User: This minibinder covers two helices and their neighboring loops on a secreted protein from Xanthomonas. What is that surface like?

Target: MYKNRGHLLLSLLLIGAAGPAAANECGLDKPVRVDIPAQMIGSALKEWSRQTGCVVRLDPKITNPGRSQPVQGTLNTQESIYSLLAGAHLEATPTNDYSAGNVATLVFVVDDEQGRYFGERTERIESQITALEHKKKIDKRKLAAYRKKNLDVANTVSAEINRQSHLDPGTRITAVDQLNHIETGLKKMKAQAVASRR

Starting binder: MKKQIEKMLKFLEENKDKLSKEDKETFEHWKSLYEQVKNTNNKQGLGFLWYQIASLVSKVLGIPFEEVEKIVRKL

Model: One target helix runs from Glu113 through Thr130, mixing charged residues with a flat patch at Gly115 and Gly119. The other presents Ala154, Val157, Ser158 and Asn162. Residues numbered above 100 here are the target's, and the rest are the binder's. All structures and outcomes come from prediction, with nothing measured experimentally.

User: What does Asn42Gln do in the binder's loop?

Model: It is computed to be strongly unfavorable relative to the parent, meaning the best design so far. Asn42 hydrogen-bonds to the Ile161 backbone and rests against Ser165. The variant cannot be placed reliably, perhaps because the extra methylene pushes the amide out of position.

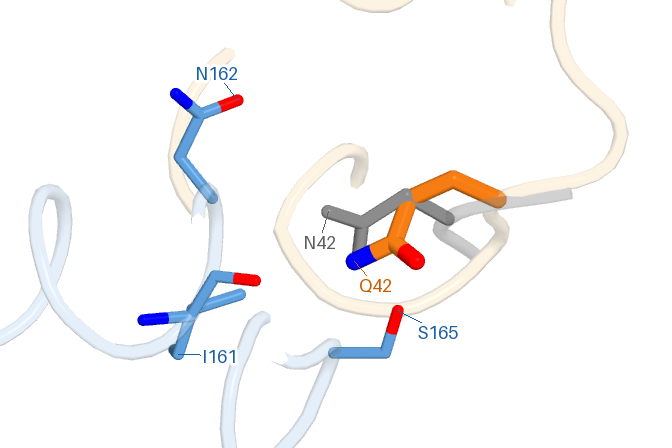
Asn42Gln near Ile161 and Ser165, with the old side chain gray, the new one orange and target residues blue. In every panel, a dashed line is a polar contact in that particular model; the text counts only contacts that most of the models share.

User: And Gln44Leu, in the third helix?

Model: This too is computed to be strongly unfavorable. Gln44 hydrogen-bonds to the backbone of Gln114 and Gly115 and touches Ser165. Leucine's side chain cannot form those bonds, which may explain the uncertain docking.

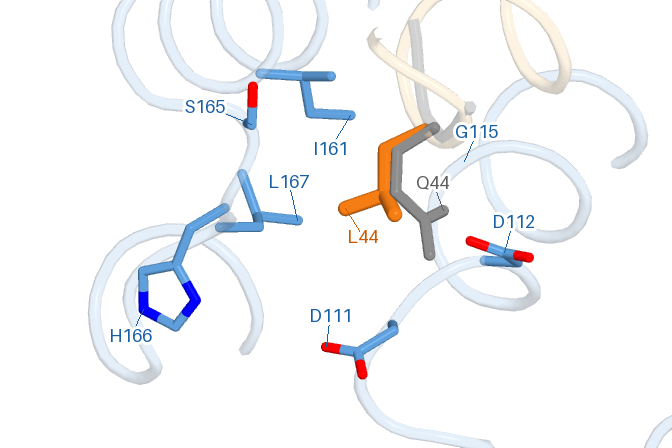
Gln44Leu beside Gly115, Ile161 and Ser165.

User: What about Asn42Ser?

Model: The computed effect is very unfavorable, with no dependable binding arrangement. Serine may be too short to reach the Ile161 backbone. Together with glutamine, it suggests that this position needs asparagine's particular geometry.

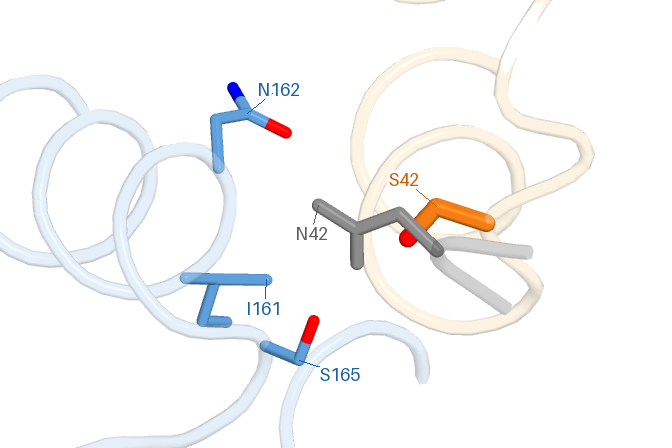
Asn42Ser with Ile161, Asn162 and Ser165.

User: How does Gln44Arg fare?

Model: It is computed to be highly unfavorable, and its placement is unresolved. Arginine can donate hydrogen bonds, but is probably too long for the backbone site that glutamine occupies.

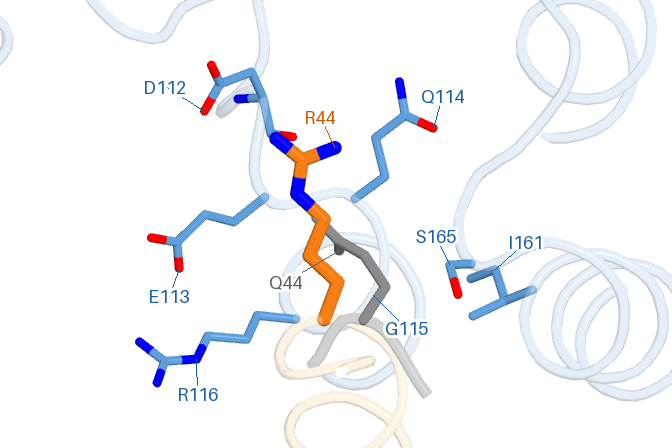
Gln44Arg near Asp112, Gln114 and Gly115.

User: And Tyr51Lys, farther along that helix?

Model: Lysine is computed to be strongly unfavorable. The tyrosine lies across Arg116, Gly119 and Glu120, and without it no reliable complex emerges. Possible charge pairing with Glu120 apparently cannot substitute for a broad ring.

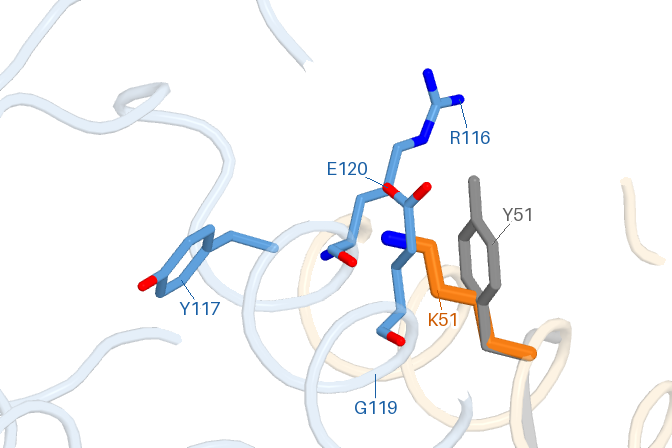
Tyr51Lys beside Arg116, Gly119 and Glu120.

User: What happens with Phe65Asn, in the fourth helix?

Model: That replacement is computed to be unfavorable. Asparagine keeps phenylalanine's contact with Glu123 and adds a hydrogen bond to its backbone, while Tyr51 also touches Glu123. However, the binder's Glu69 now lies near that like charge, and Gln36 loses its bond to Asn162. These costs may outweigh the gains.

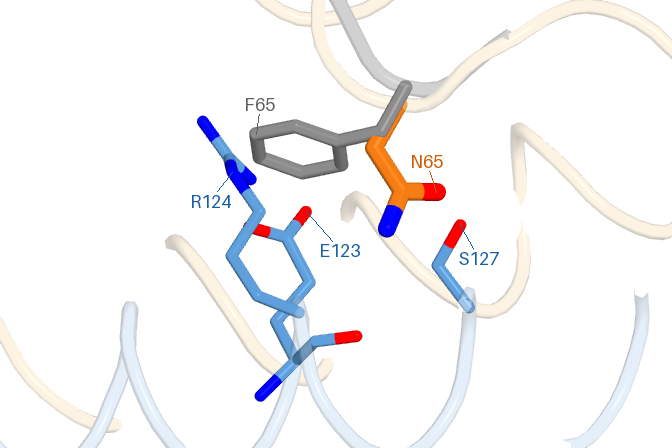
Phe65Asn with Glu123, Arg124 and Ser127.

User: And Gly47Asp, in the third helix?

Model: It is computed to be strongly favorable and becomes the parent. Glycine only grazes Gly115 and Arg116, whereas aspartate sits against Gly115, and Tyr51 gains a hydrogen bond to Glu120. Leu33 and Gln36 lose their contacts with Asn162, and Gln52 its bond to the Gly119 backbone. Filling the gap and placing negative charge near Arg116 plausibly compensate.

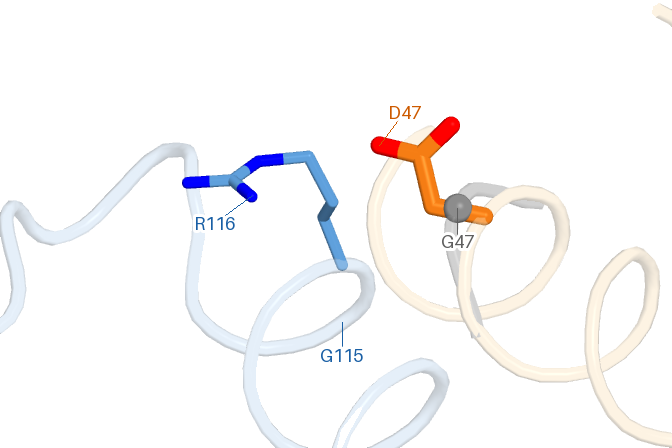
Gly47Asp beside Gly115 and Arg116.

User: What does Gln44Glu do to this parent?

Model: The result is computed to be very unfavorable, leaving the binder's position uncertain. The parent's Gln44 now bonds to the backbone of Asp111 and Asp112 as well as Gln114 and Gly115. Glutamate lacks the amide's hydrogen-bond donor and is probably repelled by those aspartates.

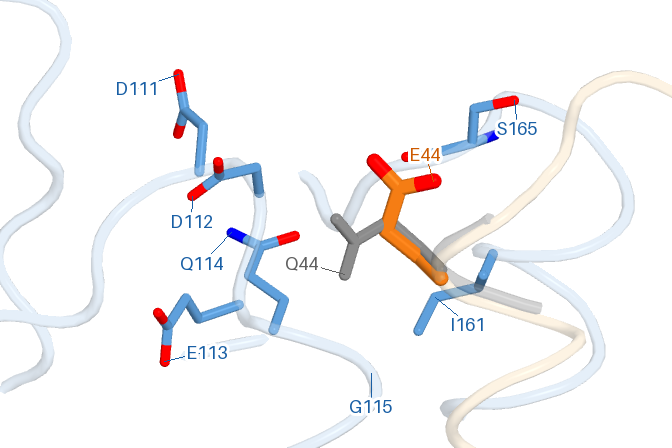
Gln44Glu near Asp111, Asp112 and Gln114.

User: And Lys59Glu, also in the third helix?

Model: Reversing this charge is computed to be strongly unfavorable. Lys59 forms a salt bridge with Glu126 despite lying near Arg147. The variant has no trustworthy placement, suggesting that complementing Glu126 matters more than complementing Arg147.

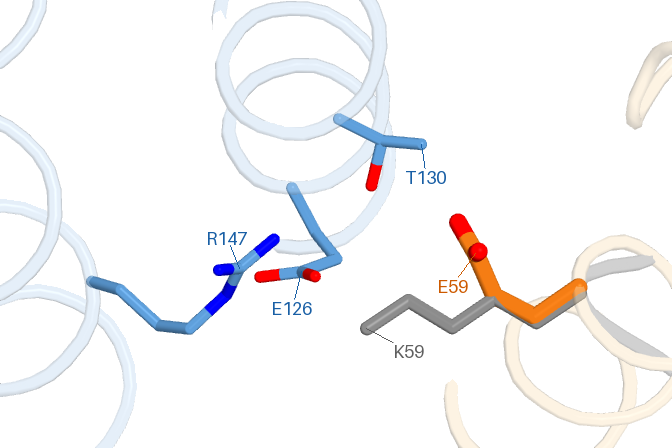
Lys59Glu with Glu126, Thr130 and Arg147.

User: How about Gln44Asn?

Model: This is computed to be favorable and is carried forward. The shorter amide keeps bonds to the backbone of Asp111, Gln114 and Gly115, trades the one at Asp112 for Ser165, and nestles against Gln114, Gly115 and Ile161. Lys43 gains a bond to the Asp112 backbone and a salt bridge with Glu113, although Asn42 loses a bond to the Asn162 backbone. Asparagine seems to allow a snugger fit.

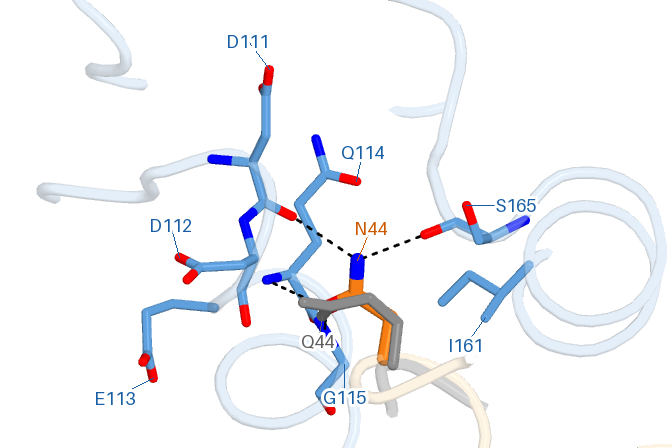
Gln44Asn among Asp111, Gln114, Gly115 and Ser165.

User: What about Phe48Leu+Ser55Met, both in the third helix?

Model: The pair is computed to be roughly neutral, so the parent stays. Leucine retains phenylalanine's contacts with Gly115, Phe118, Val157 and Ser158 but loses Gly119 and Ala154. Methionine reaches Thr122, Glu123 and Glu126, where serine made little contact, and Trp30 picks up Asn155. Gains may offset losses, but the individual effects are unknown.

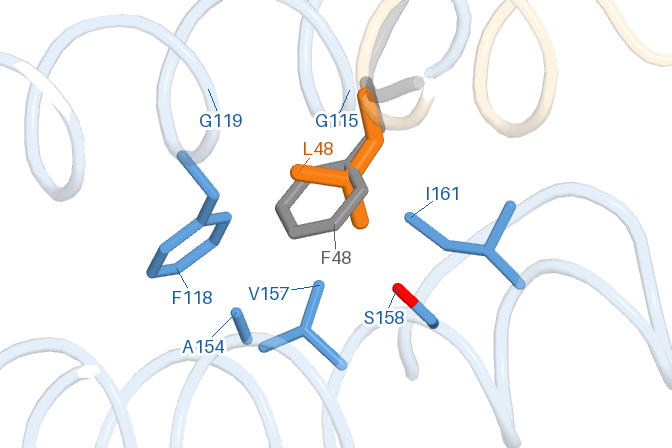
Phe48Leu near Phe118, Gly119, Ala154 and Val157.

User: And Val37Tyr+Lys59Arg?

Model: Little change is computed, and neither replacement is kept. In the second helix, tyrosine preserves valine's contact with Asn162 and bonds to the Ser158 backbone, while Gln36 regains its bond to Asn162. Arginine keeps the Glu126 salt bridge but loses lysine's packing there. Extra hydrogen bonds need not improve a design.

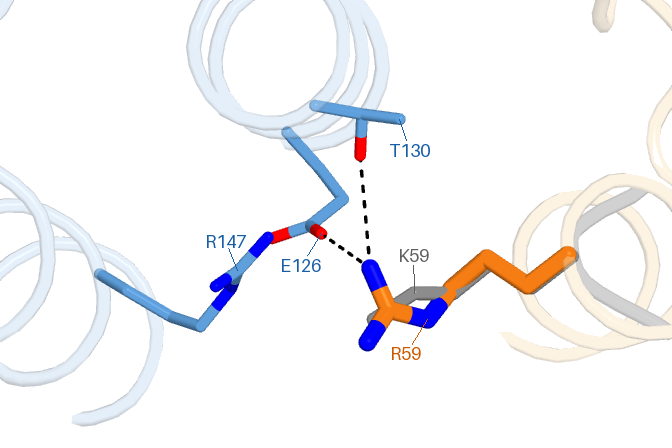
Lys59Arg beside Glu126 and Arg147.

User: What does Asn44Arg+Phe48Tyr do?

Model: Together they are computed to be highly unfavorable, with no reliable docking. Arginine probably disrupts asparagine's backbone bonds, in keeping with Gln44Arg. Tyrosine adds a hydroxyl where Phe48 meets Phe118 and Val157, but its share cannot be separated.

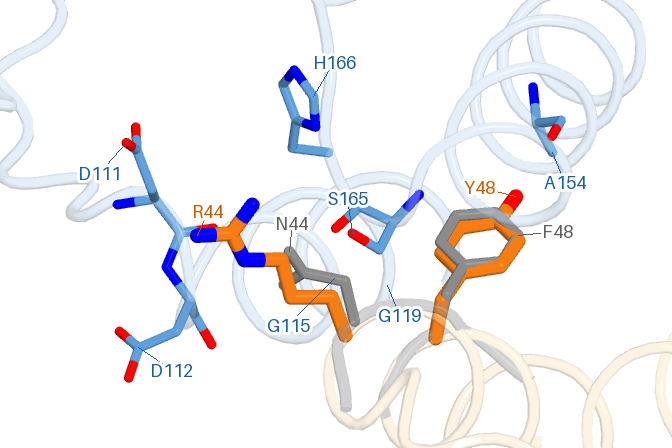
Asn44Arg+Phe48Tyr with Asp112, Gly115, Gly119 and Ala154.

User: And Phe48Lys?

Model: It is computed to be strongly unfavorable, and the complex becomes uncertain. Phe48 spans both target helices, so lysine would likely bury a charge on a largely nonpolar patch.

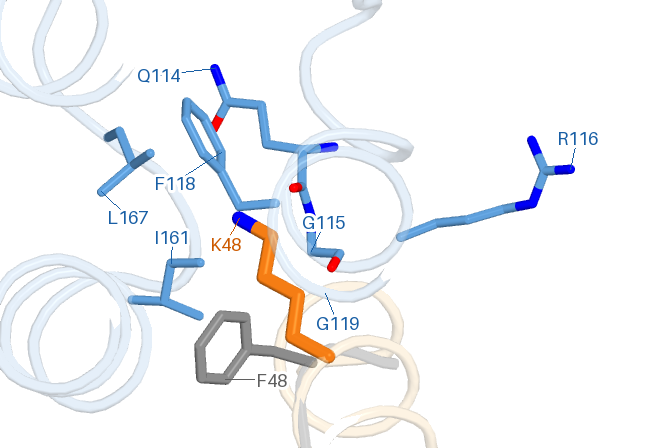
Phe48Lys near Gly115, Phe118 and Ile161.

User: How does Lys43Arg+Glu66Asp compare?

Model: This variant is computed to be about level with the parent, which stays. Early in the third helix, arginine keeps the Glu113 salt bridge and swaps lysine's bond to the Asp112 backbone for a salt bridge with that residue. Position 66, in the fourth helix, has no lasting target contact either way.

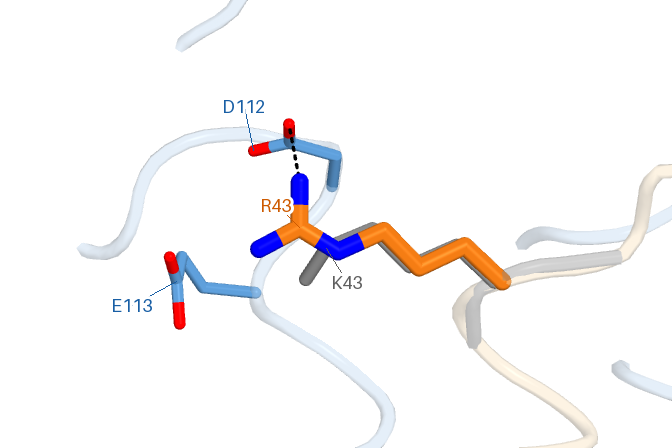
Lys43Arg beside Asp112 and Glu113.

User: What about Leu33Gln+Gly45Ala?

Model: The combination is computed to be favorable and becomes the parent. In the second helix, Leu33 only brushes Ser158 and Asn162, whereas glutamine hydrogen-bonds to both. In the third, alanine rests against Asn162, which glycine hardly reaches. Either replacement could contribute.

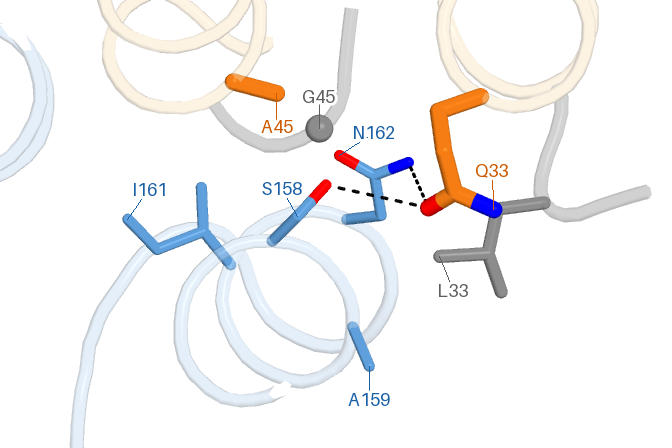
Leu33Gln+Gly45Ala with Ser158, Ile161 and Asn162.

User: And Gln33Leu, keeping Ala45?

Model: Restoring leucine is computed to be unfavorable, so Gln33 stays. The hydrogen bonds to Ser158 and Asn162 disappear, suggesting that glutamine itself helps by matching this polar surface. Whether Ala45 also helps remains open.

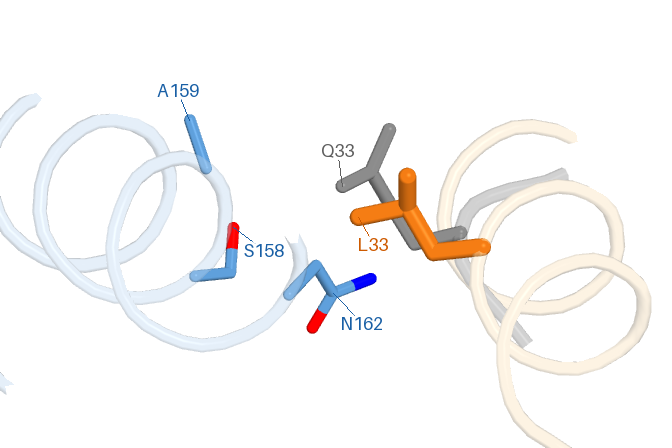
Gln33Leu near Ser158, Ala159 and Asn162.

User: Which design is best overall?

Model: Leu33Gln+Gln44Asn+Gly45Ala+Gly47Asp, which is computed to be strongly favorable relative to the start.

Its sequence: MKKQIEKMLKFLEENKDKLSKEDKETFEHWKSQYEQVKNTNNKNALDFLWYQIASLVSKVLGIPFEEVEKIVRKL

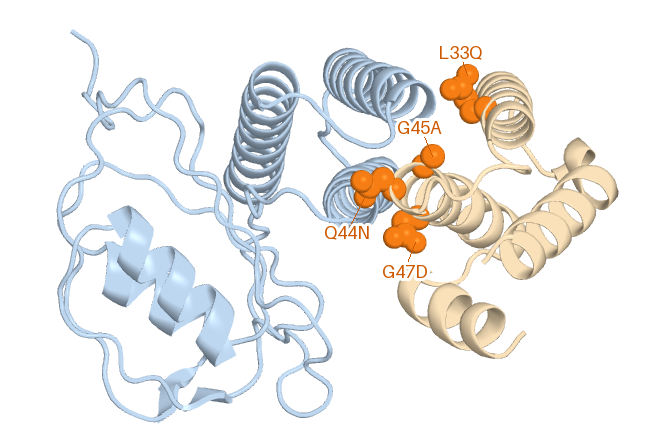
The final complex, with the target pale blue, the binder pale orange and side chains that differ from the start as orange spheres.

User: What does this target want from a binder?

Model: The predictions favor short amides at 42 and 44 that bond to target backbone, aspartate at 47 against Gly115, and glutamine at 33 facing Ser158 and Asn162. They also favor a nonpolar side chain at 48 between the target helices, tyrosine at 51 over Gly119, and a positive charge at 59 beside Glu126. At 65, phenylalanine is preferred to asparagine.

They argue against glutamine or serine at 42, leucine or charged residues at 44, lysine at 48 or 51, and glutamate at 59.